# Side-chain swaps in a minibinder against a Meloidogyne Tr-type G domain-containing protein

The target is a Tr-type G domain-containing protein from Meloidogyne.

Target sequence: MRAINGDAALLIVDCETWHSSSQQFSYNQSSIAVAAMNNVKQLIVVCNKMDKTVPKFSEAIYEEVKRTFYNCLKNKKSFNITSVAFVPISGLEGDNILEPSDRMLWFKGWNIERKDGNANGKTLLEALKTIEL

Starting binder sequence: MKKKKKIIIIPNLPGSPLPFIKKGDGLSLALLFERTIKNKEDFEEFKKELVEVAKENKIDEKEVKNAIKLLELLAEELEDSDIDISIFILKS

Predicted starting complex, target first:
Amino acid sequence: MRAINGDAALLIVDCETWHSSSQQFSYNQSSIAVAAMNNVKQLIVVCNKMDKTVPKFSEAIYEEVKRTFYNCLKNKKSFNITSVAFVPISGLEGDNILEPSDRMLWFKGWNIERKDGNANGKTLLEALKTIEL
Amino acid sequence: MKKKKKIIIIPNLPGSPLPFIKKGDGLSLALLFERTIKNKEDFEEFKKELVEVAKENKIDEKEVKNAIKLLELLAEELEDSDIDISIFILKS
Repeated sequence: MRAINGDAALLIVDCETWHSSSQQFSYNQSSIAVAAMNNVKQLIVVCNKMDKTVPKFSEAIYEEVKRTFYNCLKNKKSFNITSVAFVPISGLEGDNILEPSDRMLWFKGWNIERKDGNANGKTLLEALKTIEL
Repeated sequence: MKKKKKIIIIPNLPGSPLPFIKKGDGLSLALLFERTIKNKEDFEEFKKELVEVAKENKIDEKEVKNAIKLLELLAEELEDSDIDISIFILKS
């Protein structure tokens, strides 16, 4: 595989089937490896299908997804990734993509700490705008 | 002229093959394809290619449609801003 040298990687996680065991673990491991192989330093983890969690738009599921994904990051030698944001959305219903969602008021926003300057926001679009060239 | 940002998107398609298979003592990236998307025409061609690859790998058509819908929304919103998106899907 040739390195593409991406500025960032957008990793889409399915929160509806989060409790699925081996498939979700394999996705997490493989997606991080692909990002690392392409020298990506900035990661945006899109926690998708929040409209399909049980209960819908579940903070608990979002936090569990975030925790589990962080554990995958810690267990890899691809620690060159210096910036990670976790952004809960509903691709189907549009929540938190362009505008903040009133169905996820518990989500106070993502925050990125990095040498070039800190950034914060709520929506996926805002996160995409933080990507450095 | 603003330089466009390169974003690698790795969709989570249920039932899709893993991007790595065991080969001897190592792993190889498999069942992905590379597509640089610089404009809407490239995006339309990419969507057709994704549908074909998904059929060949028996990925659920509903999940492919949902993934494409999210990618369409992102591409349209980024096109209207000073941010452009180039989608890279790796191939073996």

All structures and effects on binding described here are computed predictions, not measurements.

## The first strand and the loop that follows it

The first candidate carries I10T. In the binder's first strand, I10 pairs its backbone with target L10 and I12, makes a backbone hydrogen bond to target Y27, and rests against target L11, Y27, S31 and V34. The candidate is a far poorer predicted binder than the starting design, which remains the baseline. No reliable complex emerges, so one can only infer that, in this sequence, the smaller and more polar threonine covers a largely hydrophobic patch less well.

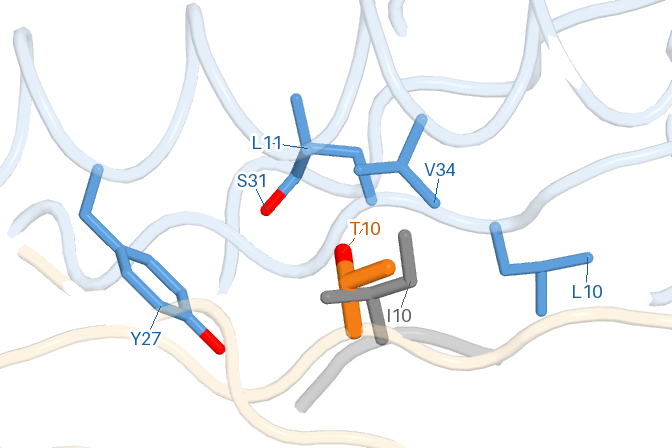
I10T near target L10, L11, Y27, S31 and V34, with the old side chain gray, the new one orange and target residues blue. These views use one predicted model apiece and draw its polar contacts as dashes; a bond that most other predictions lack is treated as absent in the text.

In I7T+N12F+E79K, the swaps replace I7, which lies against target I131, N12, which lies against target Y27, and E79, a loop residue with no stable partner. The predicted effect is negative, and the binder cannot be placed with confidence. Lost hydrophobic contact at position 7 or crowding at position 12 could be responsible, but the swaps cannot be separated.

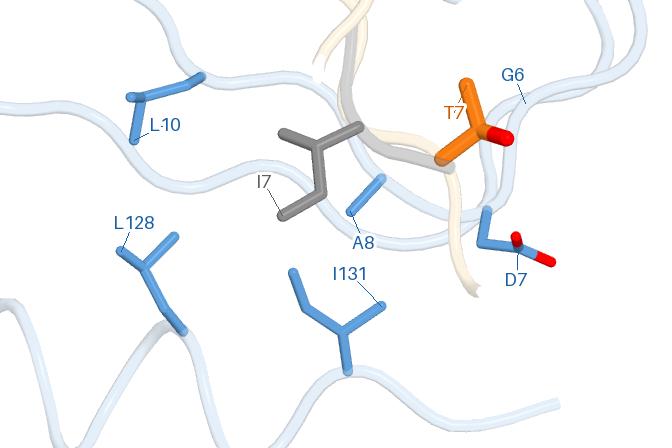
I7T with target G6, D7, A8, L10, L128 and I131.

The next candidate is K4A+K5W+N12V. Binder K4 grazes target L133, K5 contacts target I131 and L133 while hydrogen bonding to the backbone of the former, and N12 meets target Y27. This is a poorer predicted binder, again without a dependable bound structure. Removing polar groups at positions 5 and 12 may matter, though neither change is isolated.

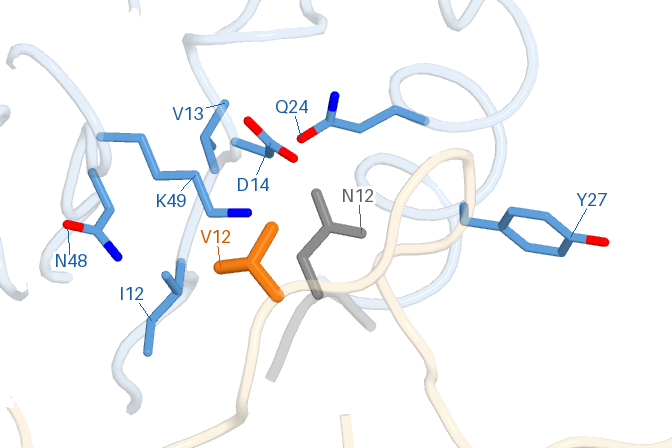
N12V among target I12, V13, D14, Q24, Y27, N48 and K49.

I8T alters a strand residue whose backbone pairs with target A8 and L10 and whose side chain touches target G6, A9 and N38. Its predicted effect is negative, and the binding mode becomes uncertain. Threonine keeps the β-branching that suits a strand, so the likelier cause is the loss of nonpolar surface.

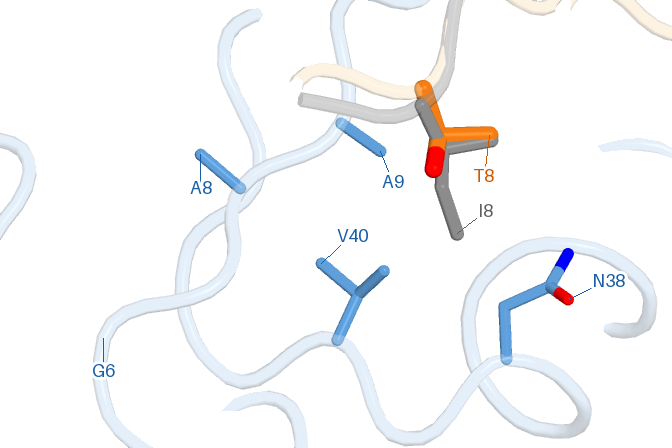
I8T beside target G6, A8, A9, N38 and V40.

P14V lies in the loop just beyond the strand, where proline has no lasting contact with the target. The candidate is a far better predicted binder and becomes the baseline. V14 now touches target Q23, and L90, in the binder's third strand, gains contact with target S31. Proline restricts the backbone and lacks an amide hydrogen, so replacing it may help the strand's end settle, in addition to supplying a new contact.

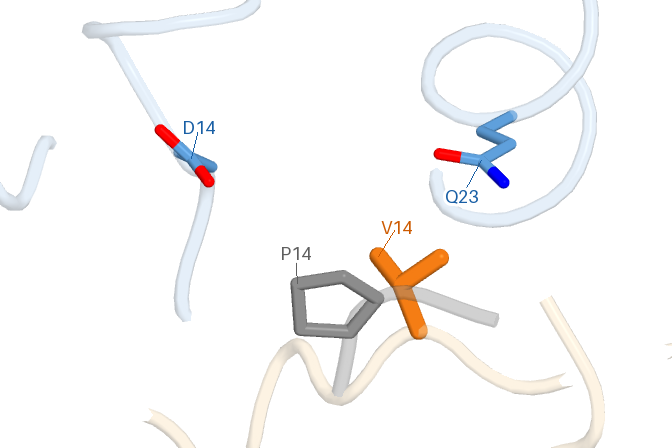
P14V with target D14 and Q23.

## The second helix alongside the strand and loop

N66E changes a residue of the binder's second helix that only brushes target L92. The predicted effect is neutral, and the swap is not kept. E66 rests more fully on target L92, while binder I7 reaches target A9 and binder L29 reaches target S30 and A33. Added contacts evidently need not improve the prediction.

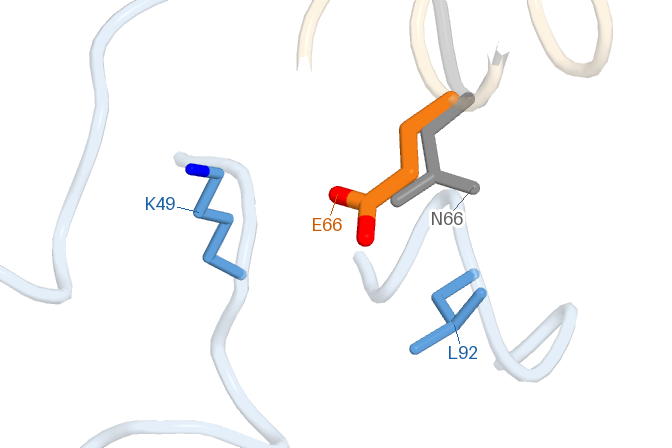
N66E near target K49 and L92.

N12L replaces the strand asparagine that sits against target Y27. The result is a far poorer predicted binder. L12 pairs its backbone with target I12 and contacts target V13 and F69, but the binder shifts: I10 and L90 stop packing against target Y27, and V14 leaves target Q23. Leucine may seek a more hydrophobic site at the expense of the wider interface, a reading compatible with the earlier candidates containing N12F and N12V.

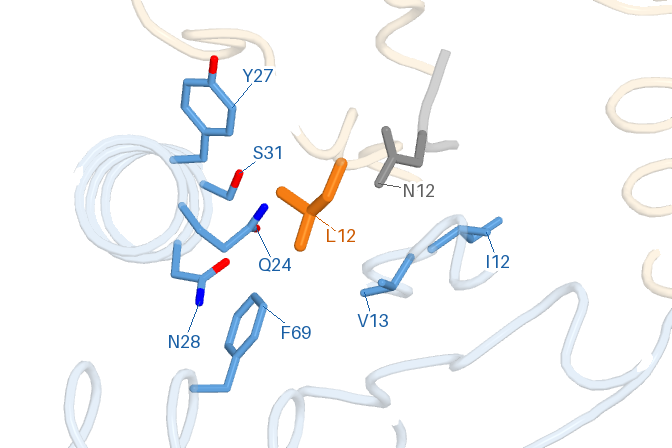
N12L among target I12, V13, Q24, Y27, N28, S31 and F69.

V14I+E63D+L70D spans the loop and helix. In the baseline, V14 touches target Q23, E63 forms a salt bridge with target K49, and L70 lies on target I89. The predicted effect is strongly negative, with no trustworthy complex. Placing a carboxylate against a hydrophobic surface makes L70D a natural suspect, although the shorter acid at position 63 and the larger residue at position 14 may contribute.

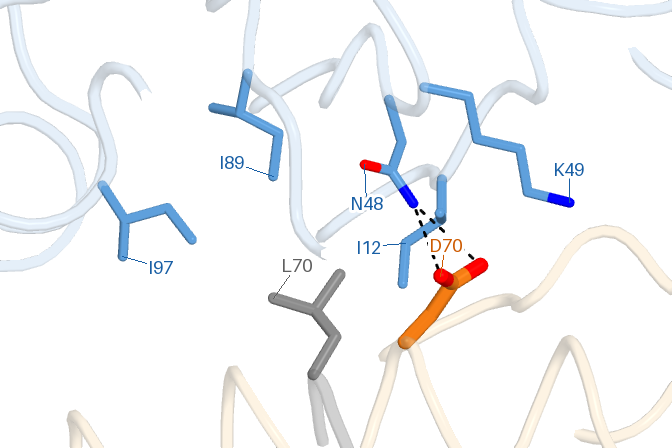
L70D with target I12, N48, K49, I89 and I97.

In K4E+K6E+V14I, the residues replaced are K4, now in glancing contact with target D7, K6, whose backbone bonds to target D7 and A8, and V14, next to target Q23. This candidate is a far poorer predicted binder and has no well-defined placement. The new glutamates could be repelled by target D7. However, V14I is shared with the preceding candidate and cannot be excluded as a cause.

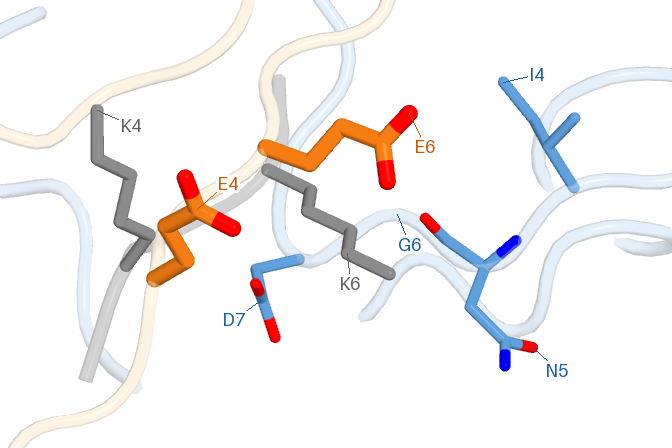
K4E and K6E beside target I4, N5, G6 and D7.

L18A shortens a loop leucine that has no consistent target partner in the baseline. Predicted binding is essentially unchanged, and the baseline stands. Alanine finds no partner either, suggesting that this side chain contributes little.

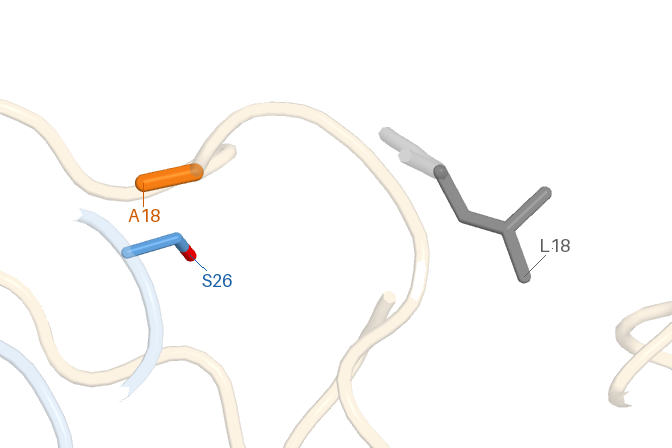
L18A and target S26, with the old binder superimposed on the new pose.

I10T+P11Y+N66E combines strand and helix swaps. Binder I10 lies against target L11, Y27, S31 and V34, P11 skims target I12 and Y27, and N66 skims target L92. The predicted effect is positive, and all three swaps join P14V in the baseline.

The binder shifts on the target. T10 preserves the backbone pairing and the contacts with target L11, S31 and V34, and trades packing against target Y27 for an added hydrogen bond to it. Y11 covers target I12, while E66 rests on target L92 and forms a salt bridge with target K52. Binder L70 gains target I12, L74 exchanges target L124 for target L10, and V14 loses target Q23.

Alone, I10T is strongly unfavorable in the starting design and N66E is neutral after P14V. It is tempting to credit P11Y, which removes a proline from a strand, but that swap is not tested singly. The value of threonine at position 10 appears to depend on its neighbors, perhaps because its hydroxyl needs a suitably placed partner.

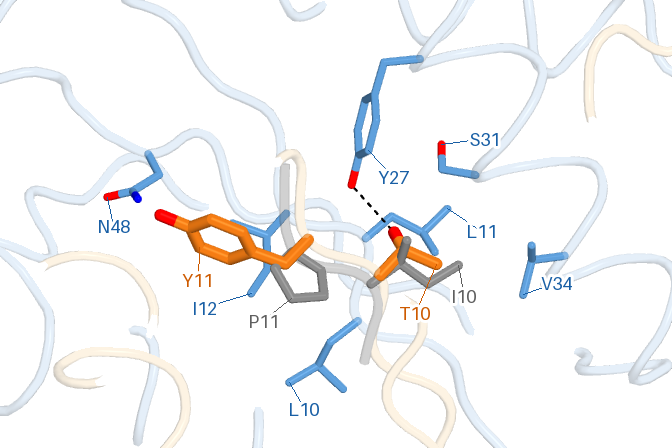
I10T and P11Y with target L10, L11, I12, Y27, S31, V34 and N48.

## The C-terminus and the flanks of the interface

S92F changes the binder's C-terminal residue, which lightly touches target Q23 and Y27. The candidate is neither a better nor a poorer predicted binder and is set aside. F92 spreads over target S26, Y27 and S30, but binder L90 loses target S31, so one contact may simply replace another.

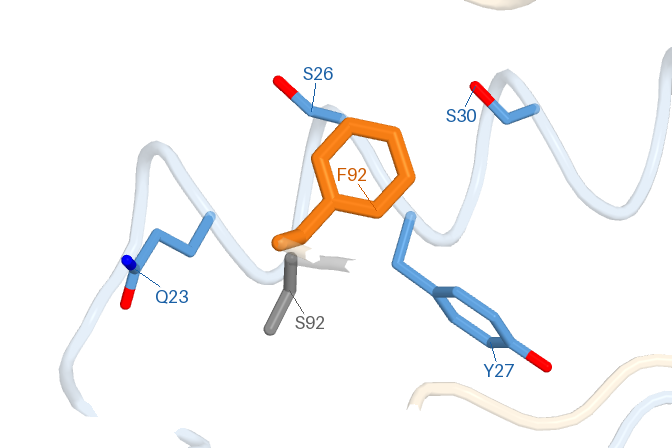
S92F near target Q23, S26, Y27 and S30.

L18A+E77M+S92F joins the same terminal swap to changes at L18, which now grazes target Q23, and helix residue E77, which touches target L125. The predicted effect is neutral, and none is kept. M77 reaches target I97, L98, L124, L125 and L128, F92 meets target Q23, S26, Y27 and S30, and A18 has no stable partner. Meanwhile binder L70 loses target I12 and L90 loses target S31, which may offset the broader hydrophobic coverage.

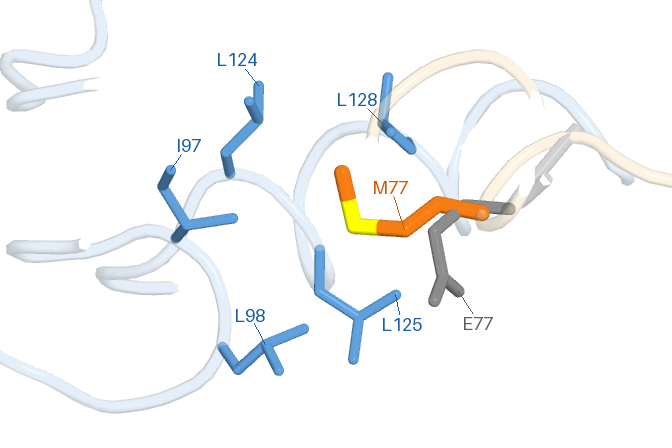
E77M with target I97, L98, L124, L125 and L128.

Y11W+S16D+E63M replaces Y11, which lies on target I12, S16, which brushes target Q23, and E63, which bridges to target K49 while sitting near the like-charged target E16. This is a far poorer predicted binder. W11 retains target I12 and makes a backbone hydrogen bond to target Y27, but D16 finds no partner and M63 scarcely reaches target K49.

As the binder moves, its I8, P17 and L29 gain target G6, Q23 and S30, respectively, while its L27, L70 and L74 lose target M37, I12 and L10. The missing salt bridge and the bulkier ring are both plausible causes.

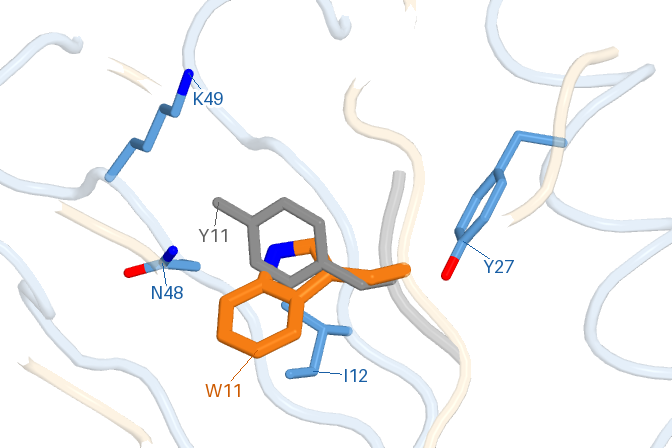
Y11W beside target I12, Y27, N48 and K49.

## The outer loops and the hydrophobic face

P17T exchanges a loop proline that makes no sustained contact with the target. Predicted binding stays about level, and the baseline is retained. Threonine also stays clear of the target, which suggests that removing a proline is not useful everywhere.

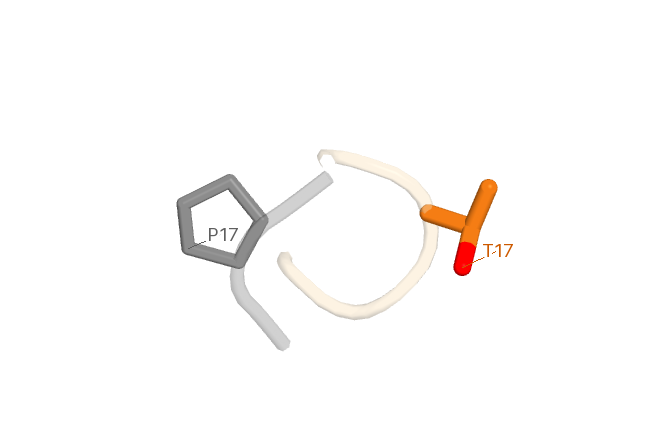
P17T, with the old binder overlaid on the new pose and no target residue near enough to draw.

S81R alters another loop residue without a regular partner, this time beyond the second helix. Its predicted effect is neutral, so it is not carried forward. R81 forms a salt bridge with target E132 but also lies against the positively charged target K129. Elsewhere, binder V14 and F88 gain target D14 and I4, respectively, E63 approaches the like-charged target D14, and K6 loses its backbone pairing with target A8. These gains and penalties may roughly cancel.

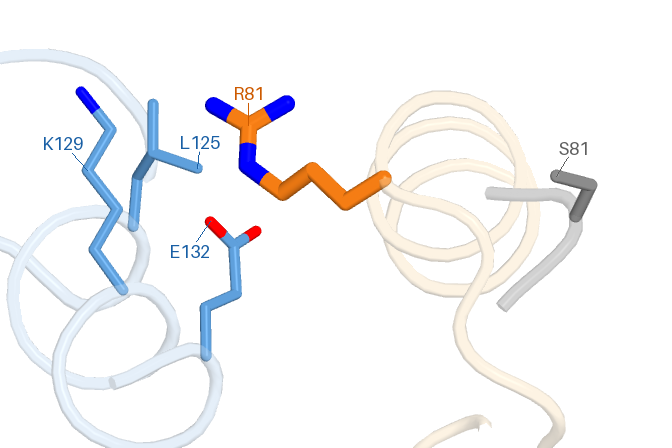
S81R with target L125, K129 and E132, the old binder being aligned to the new pose.

I7V+L73I+L74V makes conservative changes where I7 meets target I131, L73 meets target I97, and L74 meets target L10 and L128. The candidate is a comparable predicted binder and does not replace the baseline. Each new residue keeps those partners, while binder V14 gains target D14, E63 nears that same acid, and E77 gains target L128. These sites seem to tolerate modest changes of shape among aliphatic side chains.

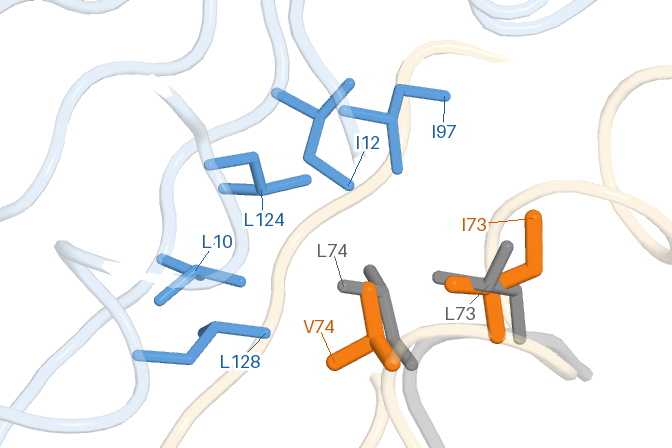
L73I and L74V with target L10, I12, I97, L124 and L128.

D25P puts proline in place of a loop aspartate that does not steadily engage the target. The predicted effect is neutral, and the swap is dropped. P25 makes no lasting contact either, and nearby binder L27 loses target M37, an interaction that appears dispensable.

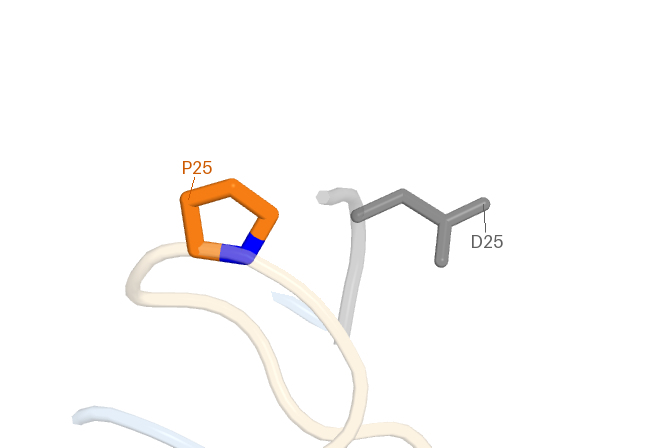
D25P, with the old binder superimposed on the new pose and no target residue within drawing range.

L18A is applied alone to the current baseline, in which L18 just reaches target Q23. Predicted binding is about the same, and leucine stays. A18 keeps the marginal contact while binder L27 loses target M37, again suggesting that little depends on this leucine.

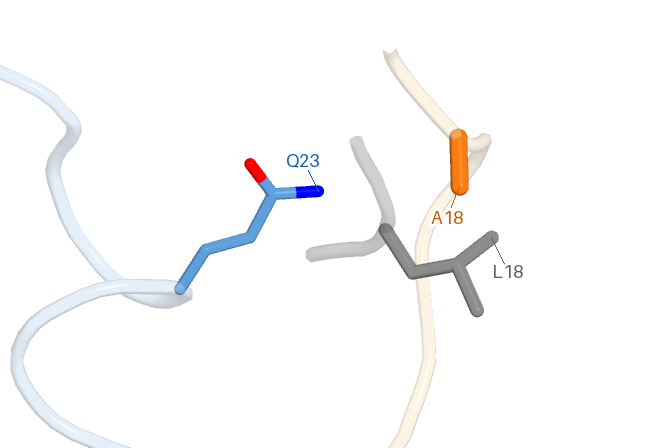
L18A near target Q23.

## The interface as a whole

The best design is I10T+P11Y+P14V+N66E, a far better predicted binder than the starting design, with a confidently modelled interface.

Final binder sequence: MKKKKKIIITYNLVGSPLPFIKKGDGLSLALLFERTIKNKEDFEEFKKELVEVAKENKIDEKEVKEAIKLLELLAEELEDSDIDISIFILKS

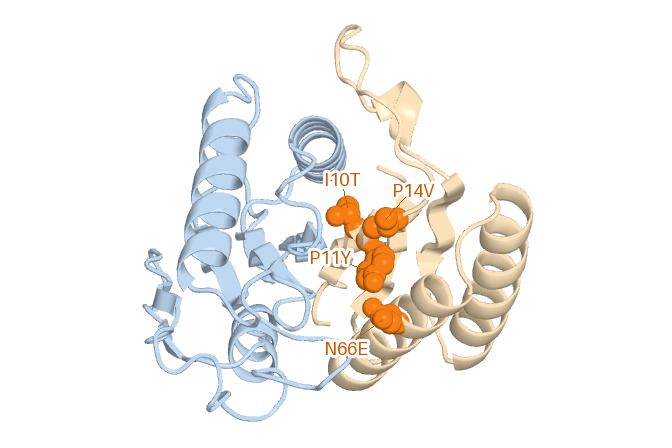
The whole final complex, with the target pale blue, the binder pale orange and the side chains that differ from the start as orange spheres.

The predictions favor a binder strand whose backbone, at positions 6, 8 and 10, pairs with target A8, L10 and I12. Hydrophobic residues at positions 7 to 9 support it, with isoleucine preferred to threonine at position 8. Position 10 accepts isoleucine, or threonine in the company of Y11, V14 and E66. Asparagine is favored at position 12, against target Y27. Valine in place of proline at position 14 gives the clearest single gain, although its contact with target Q23 does not persist and may not explain the benefit.

On the binder's second helix, the favored arrangement places aliphatic side chains at positions 70, 73, 74 and 78 against target L10, I12, I89, I97 and L128, with glutamates at positions 63 and 66 facing target K49 and K52. On the third strand, hydrophobic F88 and L90 cover target Y27, S30, S31 and V34.

The predictions argue against leucine at binder position 12 and, less directly, other hydrophobic residues there. Combined swaps also counsel caution with acids near target D7, a charge at position 70, and shortening or neutralizing E63. Extra contacts from positions 77, 81 and 92 bring no clear predicted gain, nor do the loop swaps at positions 17, 18 and 25. The predictions chiefly favor a well-seated strand, backed by a hydrophobic helix face with complementary charges at its edge.